An arginine on a strand of the target, a bacterial MazF family transcriptional regulator, sits where both chains of an antibody Fv meet it, with light-chain aspartates pairing with its charge and a heavy-chain leucine resting against it. All structures and outcomes here come from computed predictions, not from measurements.

Target sequence: MRRGEIYRTREAAPERGHKPGYYVVVSRDFIAAHDQIATVVCAPVYSEVLGIPTEIILEPAQGVHHRSAVRCDFLMLMFKSRLTSLVGALSSTKLRDLDLALRIALDLEVPR

Starting Fv: VH: QITLKESGPTLVKPTQTLTLTCTFSGFSPATDYFIASWIRQPPGKALEWLASIFTSDKKWYNPSLKSRLTVTKDTSKNQVVLTMTNMDPVDTATYYCARQAGLSFAYWGQGTLVTVSS VL: DIQMTQSPSSLSTSVGDRVTITCRASQDIYDDLAWYQQKPGKAPKLLIYDADGLDSGVASRFSGSGSGTDFTFTISSLQPEDVATYFCQQDFSDTRTFGQGTKLEIK

Folding the sequences together gives this model.
């Protein structure tokens, strides 16, 4: 498991109206790849695009079915065991967008 | 616009080895994640999944055919290659390559009919 | 292997009718089910993913429902261009398996 990977959950999640969800791993690779650490921070993927600077747009090239948005304002701690299926990954360009979106979402200093 | 196209022989004799190539476009295989698969359909029969290959070079094979199948990729050529040994007339089918979105086969090539006969 | 039992094997009905096709898995596959349309001489086309998700560009008259072992595919109002064979497929297991198909015809 690595930062920027996109996973599908098998079991429904309350935040999804009890349907399978898609999630991007945002934790640093030390946390995500460590076998002894049971949890990871994720950003959820939603089909509705709000058009705000804290979203990352996904296209089918990243392994999703259609144009979608990663919502960095809705970060969540997840058990790695819930992330059952790897379905895609962010490109290097989208990973840079993720960095910026997370800085904005958490009210951190944005590089010039 | 992700697209796939199968290529290879349309006629193979019994006992020969079939080699099929899937050429894909509309994404960057060097940087983009993908899962590519081979599926066949005998005339008038159900689809049968054969093999899958991941960006990581992880490979899955249909257990009933595993000893006869090899799947490889060449990202520099945008290609995935299926090899199936010891062909028999019962292997006559249309062979498809496909790419996943989520867990499902969202993108399909047109398919190529492979006839196995003497 | 997970068996997918599809019913009916064939169906003949009229334009404008509601069509229902069912698929039963031999074990719990959660929502890991897809529906495909296949016209003669053509590759399958994905219609429904994750049991009820409509694939991009697919007409809204198509829908899917169910979870666990029992799944339903519905065409709300049959159109002439919907004459095809329809397959369910489980993607719960690495070994993907397909239903035998339902051939849909117009009277």
């Amino acid at each position: 498991m690595r930062r920027g990977e996109i996973y599908r959950t098998r079991e429904a999640a309350p935040e999804r109206g009890h349907k399978p969800g898609y999630y991007v791993v945002v934790s640093r690779d030390f946390i995500a790849a460590h076998d002894q650490i049971a949890t990871v921070v994720c950003a959820p993927v939603y089909s509705e695009v709000l058009g705000i600077p804290t979203e990352i747009i996904l296209e089918p090239a990243q392994g999703v079915h259609h144009r979608s948005a990663v919502r960095c304002d809705f970060l969540m701690l997840m058990f790695k065991s819930r992330l059952t299926s790897l379905v895609g990954a962010l490109s290097s360009t989208k990973l840079r967008d993720l960095d910026l979106a997370l800085r904005i979402a958490l009210d951190l200093e944005v590089p010039r | 616009q992700i697209t796939l196209k199968e290529s290879g022989p349309t006629l193979v004799k019994p006992t020969q080895t079939l080699t099929l190539t899937c050429t894909f476009s509309g994404f960057s295989p060097a940087t983009d994640y993908f899962i590519a698969s081979w599926i066949r359909q005998p005339p008038g029969k159900a689809l049968e999944w054969l093999a899958s290959i991941f960006t990581s070079d992880k490979k899955w094979y249909n257990p009933s055919l595993k000893s006869r199948l090899t799947v490889t990729k060449d990202t520099s050529k945008n290609q995935v290659v299926l090899t199936m040994t010891n062909m028999d007339p019962v292997d006559t089918a249309t062979y498809y390559c496909a790419r996943q979105a989520g867990l499902s086969f969202a993108y399909w090539g047109q398919g190529t009919l492979v006839t196995v006969s003497s | 292997d997970i068996q997918m039992t599809q019913s009916p094997s064939s169906l003949s009905t009229s334009v404008g009718d509601r069509v229902t096709i069912t698929c039963r898995a031999s074990q719990d596959i959660y929502d890991d089910l897809a529906w495909y349309q296949q016209k003669p001489g053509k590759a399958p086309k994905l219609l429904i993913y994750d049991a009820d998700g409509l694939d991009s560009g697919v007409a809204s008259r198509f829908s899917g429902s169910g979870s666990g072992t029992d799944f339903t595919f519905t065409i709300s109002s049959l159109q002439p261009e919907d004459v095809a064979t329809y397959f369910c497929q489980q993607d719960f297991s690495d070994t993907r398996t397909f239903g035998q198909g339902t051939k849909l015809e117009i009277k």

Residues are numbered sequentially along each chain, not by an antibody scheme. The arginine is target Arg8, and the light chain also meets nearby target Arg10 and Tyr22. Heavy CDR-H3 lies along target Pro60 to His65, and CDR-H1 covers the target strand from Leu86 to Ala89. Each design mutates the current lead, initially the starting Fv, and a mutation carries forward only where stated.

## Design 1: light Tyr30

Mutating light tyrosine 30 to tryptophan leaves predicted binding about the same. Either ring in CDR-L1 lies against target Arg10 and Glu11. The backbone of light Phe92 adds a hydrogen bond to target Arg10, without evident benefit.

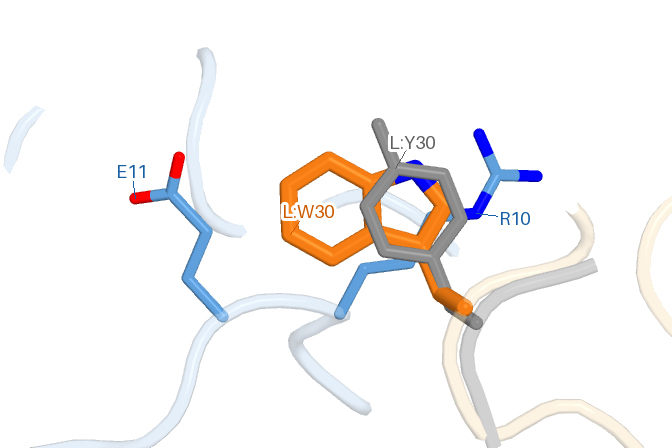
Light tyrosine 30 to tryptophan, with the old side chain gray, the new one orange, and target Arg10 and Glu11 blue. Only one of the repeated predictions is pictured each time, with dashes for its possible hydrogen bonds; only those that persist from model to model count as bonds in the text.

## Design 2: light Tyr49

Changing light tyrosine 49 to arginine is predicted to weaken binding. This framework position still touches target His65 and hydrogen-bonds to target His66, but light Asp50 loses its hydrogen bond to target Tyr22. The flexible, positive arginine may unsettle its acidic neighbor.

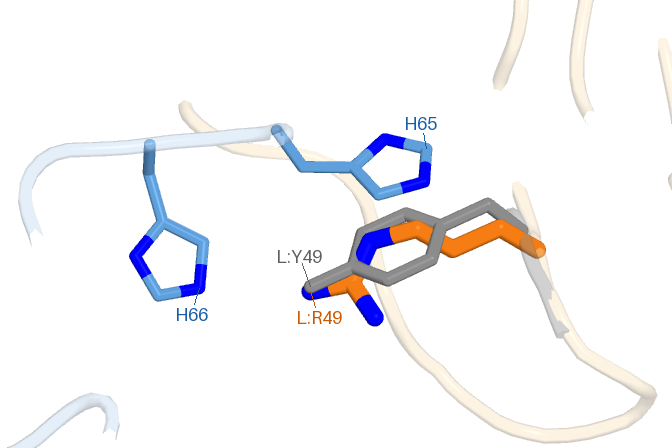
Light tyrosine 49 to arginine, beside target His65 and His66.

## Design 3: heavy Tyr33

Heavy tyrosine 33 to phenylalanine is predicted to improve binding, and this design becomes the current lead. Both rings cover target Leu86, Val87, Gly88 and Ala89, a largely nonpolar stretch that may prefer a ring without a hydroxyl. The light Phe92 backbone also gains a hydrogen bond to target Arg10, though the same bond brings no evident advantage in design 1.

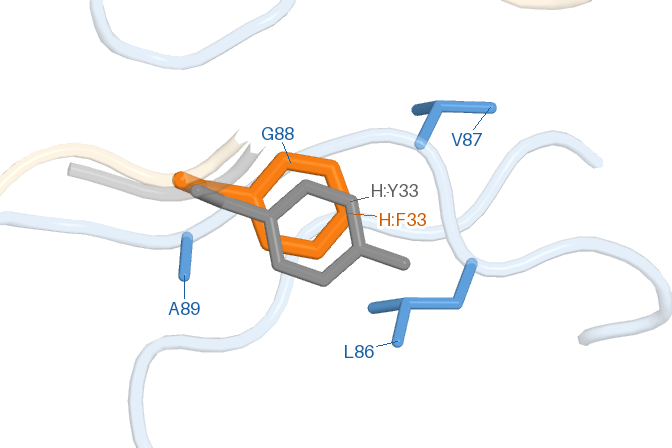
Heavy tyrosine 33 to phenylalanine, with target Leu86 through Ala89.

## Design 4: light Asp50

Light aspartate 50 to glycine gives a predicted loss. The CDR-L2 aspartate forms a salt bridge with target Arg8 and a hydrogen bond to target Tyr22, whereas glycine only grazes the arginine. New contact between heavy Leu103 and target Val87 apparently cannot make up for the missing carboxylate.

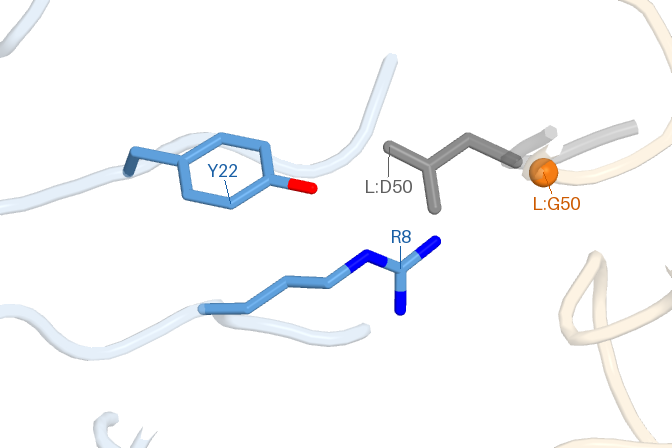
Light aspartate 50 to glycine, near target Arg8 and Tyr22.

## Design 5: light Arg96

Mutating light arginine 96 to tyrosine is predicted to impair binding. Neither residue keeps a consistent contact with the target from this CDR-L3 position, and heavy Leu103 gains contact with target Ser85 and Val87. The contacts do not explain the loss.

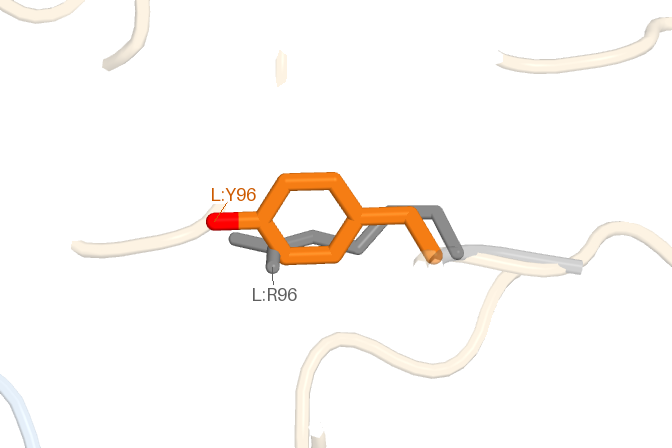
Light arginine 96 to tyrosine, with no target residue near enough to draw.

## Design 6: heavy Phe54

A predicted gain follows from heavy phenylalanine 54 to arginine, which joins the current lead. Old and new CDR-H2 side chains alike only brush target Leu86, so the contacts offer no clear reason. A charged residue may simply suit the rim of the interface better than a hydrophobic ring.

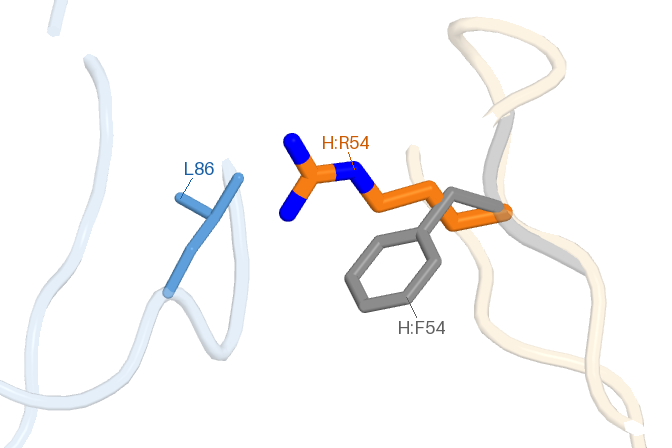
Heavy phenylalanine 54 to arginine, beside target Leu86.

## Design 7: light Asp50

Light aspartate 50 to tyrosine is predicted to weaken binding. Tyrosine leans on target Arg8 and hydrogen-bonds to it, but gives up the salt bridge and the bond to target Tyr22. Together with the glycine variant, this suggests that the position needs the carboxylate, for which neutral contact is a poor substitute.

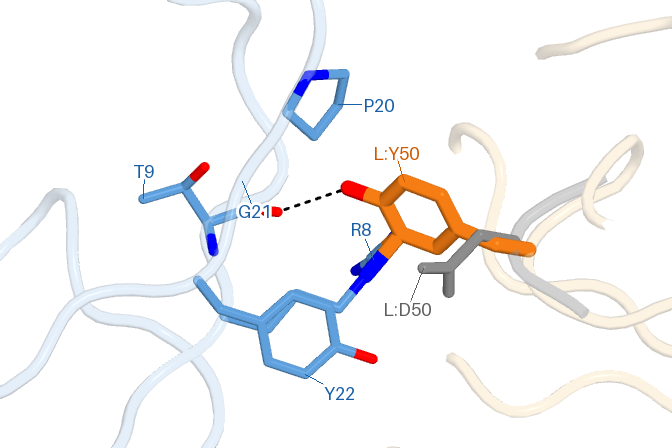
Light aspartate 50 to tyrosine, among target Arg8, Pro20 and Tyr22.

## Design 8: heavy Phe33

Heavy phenylalanine 33 to asparagine brings a large predicted loss. The smaller, polar side chain still reaches target Gly88 and Ala89 but no longer covers target Leu86 and Val87. Spanning this strand with a broad nonpolar face is probably a major support of the interface.

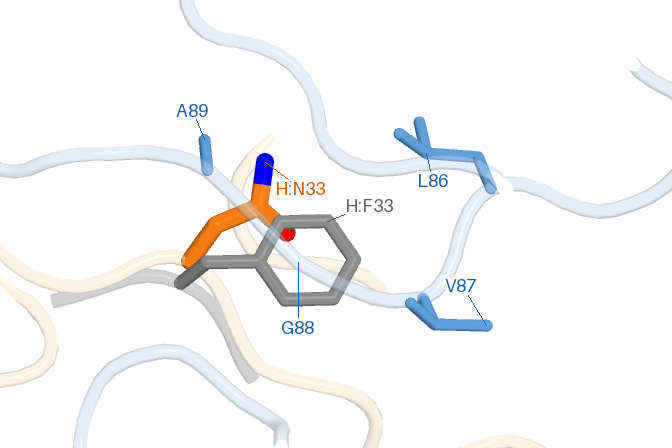
Heavy phenylalanine 33 to asparagine, with target Leu86 through Ala89.

## Design 9: heavy Asp32

Changing heavy aspartate 32 to leucine is predicted to impair binding. This CDR-H1 position trades a glancing touch on target Ala61 for contact with target Ser91, while heavy Ile2 parts from target Pro60. The leucine may gain its contact by shifting how the heavy chain sits.

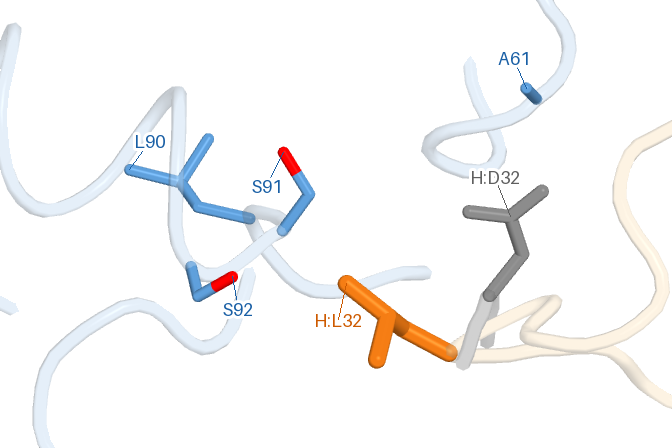
Heavy aspartate 32 to leucine, with target Ala61 and Leu90 through Ser92.

## Design 10: heavy Tyr107

With heavy tyrosine 107 to phenylalanine, predicted binding is essentially unchanged. The CDR-H3 tyrosine scarcely reaches target Pro60, while phenylalanine settles against it. Neither the hydroxyl nor the closer fit seems to matter much.

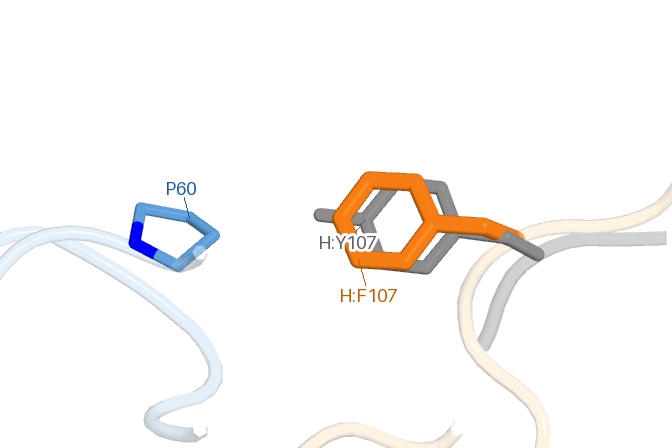
Heavy tyrosine 107 to phenylalanine, beside target Pro60.

## Design 11: light Asp32

Light aspartate 32 to glutamate is predicted to strengthen binding and is kept in the current lead. The CDR-L1 acid retains its salt bridges with target Arg8 and Arg10 and now also lies against the latter. Neighboring light Asp31 gains a salt bridge to target Arg8. Glutamate's extra methylene plausibly lets the acidic cluster fit the arginines better.

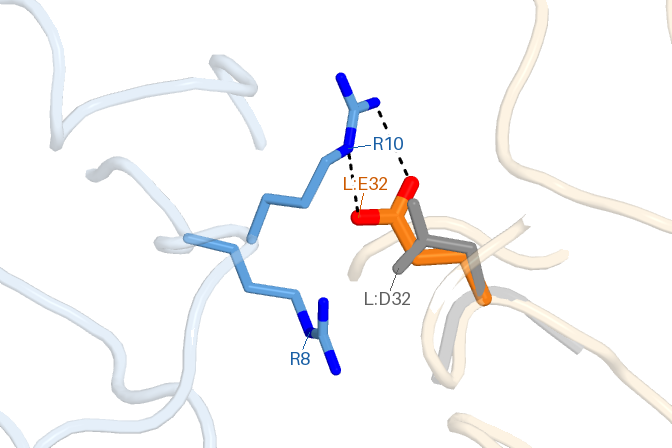
Light aspartate 32 to glutamate, with target Arg8 and Arg10.

## Design 12: light Phe92

Light phenylalanine 92 to tyrosine makes no appreciable difference to predicted binding. Both CDR-L3 residues rest against target Arg10 and hydrogen-bond to it through the backbone. Neither interaction calls for a hydroxyl, which may explain the indifference.

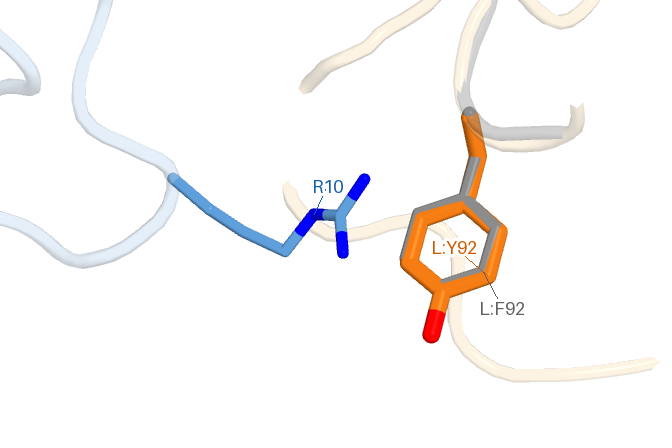
Light phenylalanine 92 to tyrosine, beside target Arg10.

## Design 13: light Tyr30

Predicted binding holds about steady with light tyrosine 30 to phenylalanine. Either ring contacts target Arg10, and target Lys19 gains a salt bridge with light Asp31 and a hydrogen bond with the light Asp50 backbone, to no clear effect. With tryptophan also neutral, the aromatic residues tried here appear interchangeable.

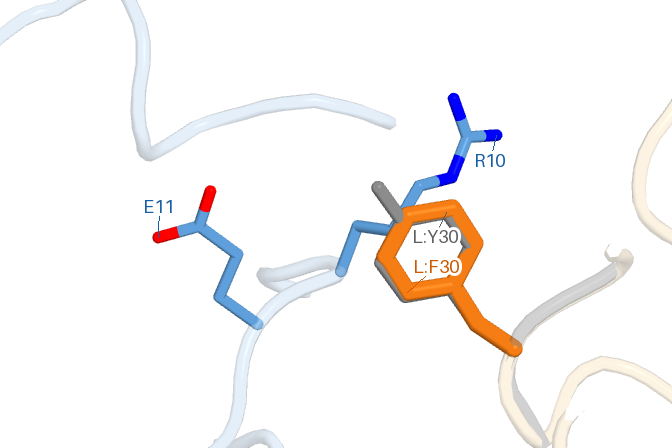
Light tyrosine 30 to phenylalanine, near target Arg10 and Glu11.

## Design 14: heavy Leu103

Heavy leucine 103 to phenylalanine is predicted to impair binding severely. The CDR-H3 ring keeps leucine's contact with target Arg8 and extends to target Ser85 and Val87. However, light Glu32 loses its salt bridge to target Arg8, and light Asp31 leaves target Pro20. The added bulk probably crowds the charged network around the arginine.

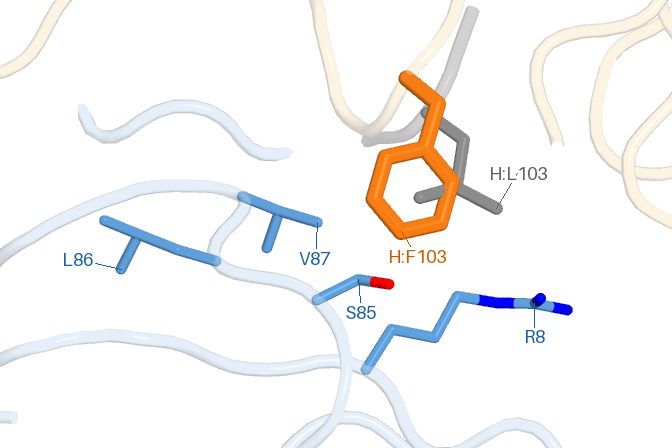
Heavy leucine 103 to phenylalanine, with target Arg8 and Ser85 through Val87.

## Design 15: light Asp55

Light aspartate 55 to threonine is predicted to be roughly neutral. The CDR-L2 aspartate only skims target His65, and threonine has no lasting target contact. Unlike the acids around target Arg8, this one appears dispensable.

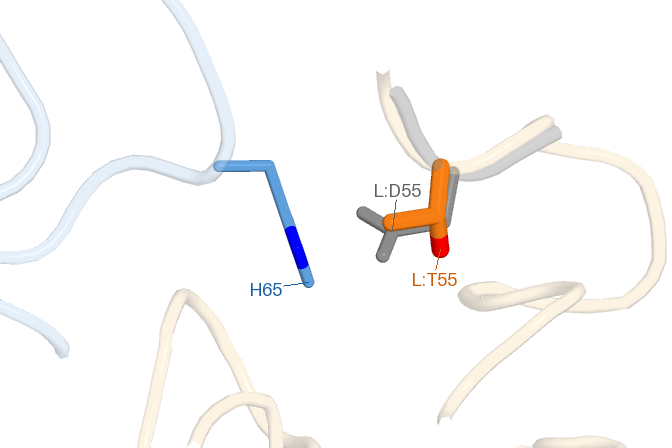
Light aspartate 55 to threonine, near target His65.

## Design 16: heavy Ala101

Mutating heavy alanine 101 to glutamine produces a predicted loss. Glutamine preserves this CDR-H3 position's contact and backbone hydrogen bond with target His65 and also reaches target Pro60 and Val64, while light Tyr49 gains a hydrogen bond to target His66. In exchange, target Pro60 loses its contact with heavy Ile2 and its backbone hydrogen bond with heavy Arg99, and light Asp50 no longer nestles against target Arg8. The longer side chain seems to displace its surroundings.

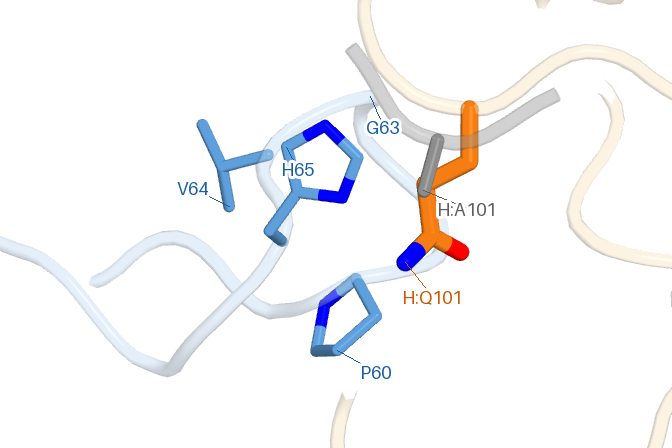
Heavy alanine 101 to glutamine, with target Pro60, Gly63, Val64 and His65.

## Design 17: light Glu32

Light glutamate 32 to leucine is predicted to weaken binding. Leucine touches target Arg8 but cannot form the salt bridges to target Arg8 and Arg10. Light Asp50 also loses its close fit against target Arg8, while heavy Leu103 picks up target Ser85 and Val87. Across the variants here, charge appears to be the basic need and length a refinement.

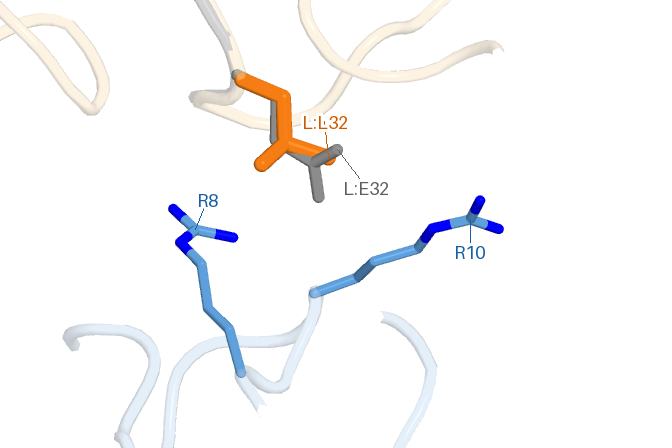
Light glutamate 32 to leucine, with target Arg8 and Arg10.

## Design 18: heavy Gly102

Heavy glycine 102 to asparagine results in a large predicted loss. The CDR-H3 backbone still hydrogen-bonds to that of target Gly63, and the new side chain meets target His65 and Tyr22, hydrogen-bonding to the latter. Further hydrogen bonds join light Tyr30 to target Glu11, the light Leu54 backbone to target His66, and light Asp55 to target His65.

Yet, as in design 16, heavy Ile2 and Arg99 let go of target Pro60, and light Asp50 sits less closely against target Arg8. Glycine's small size or backbone freedom probably lets the loop seat in a way that the added bonds cannot replace.

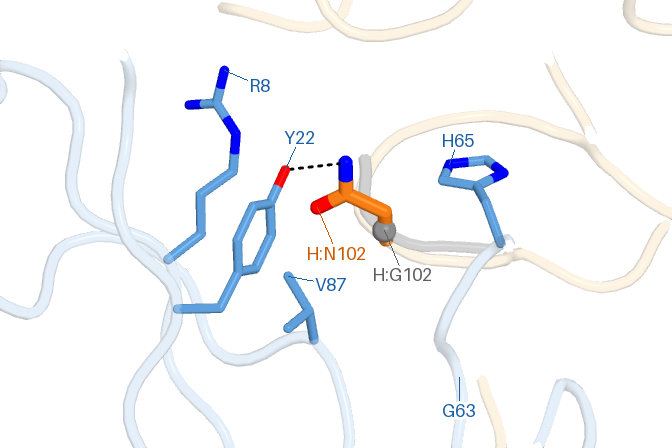
Heavy glycine 102 to asparagine, among target Arg8, Tyr22, Gly63, His65 and Val87.

## What the predictions favor

Design 11 is the best overall, with a large predicted gain over the start. It carries heavy tyrosine 33 to phenylalanine, heavy phenylalanine 54 to arginine and light aspartate 32 to glutamate.

Final Fv: VH: QITLKESGPTLVKPTQTLTLTCTFSGFSPATDFFIASWIRQPPGKALEWLASIRTSDKKWYNPSLKSRLTVTKDTSKNQVVLTMTNMDPVDTATYYCARQAGLSFAYWGQGTLVTVSS VL: DIQMTQSPSSLSTSVGDRVTITCRASQDIYDELAWYQQKPGKAPKLLIYDADGLDSGVASRFSGSGSGTDFTFTISSLQPEDVATYFCQQDFSDTRTFGQGTKLEIK

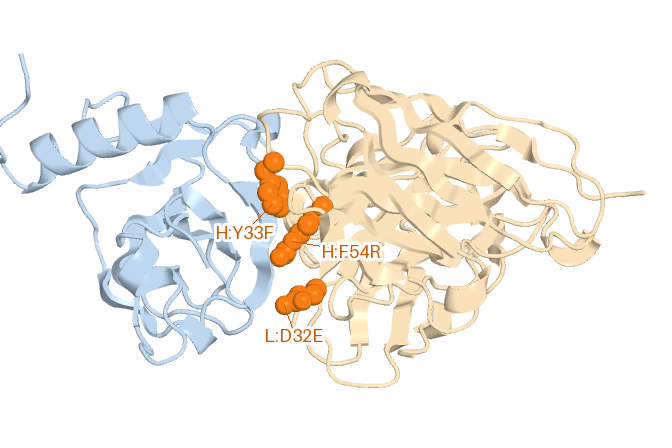
The whole final complex, with the target pale blue, the binder pale orange and the side chains that differ from the start as orange spheres.

On the light chain, the predictions favor acids around target Arg8 and Arg10, particularly glutamate at light 32 and aspartate at light 50. In the final model, light Asp31 joins this cluster and light Asp52 pairs with target Lys19. Light 30 and 92 accept each aromatic residue tried against target Arg10. Tyrosine is preferred to arginine at light 49, and arginine to tyrosine at light 96.

On the heavy chain, they favor a nonpolar ring at heavy 33 to cover target Leu86 to Ala89, aspartate over leucine at heavy 32, and arginine over phenylalanine at heavy 54, which rests on target Leu86 in the final model. CDR-H3 does best with small residues, heavy Ala101 and Gly102, whose backbones bond to target His65 and Gly63, followed by heavy Leu103 against target Arg8.

The changes to avoid are removing the charge at light 32 or 50, putting a small polar residue at heavy 33, and adding bulk at heavy 101 to 103, where new contacts come at the expense of existing ones and predicted binding weakens.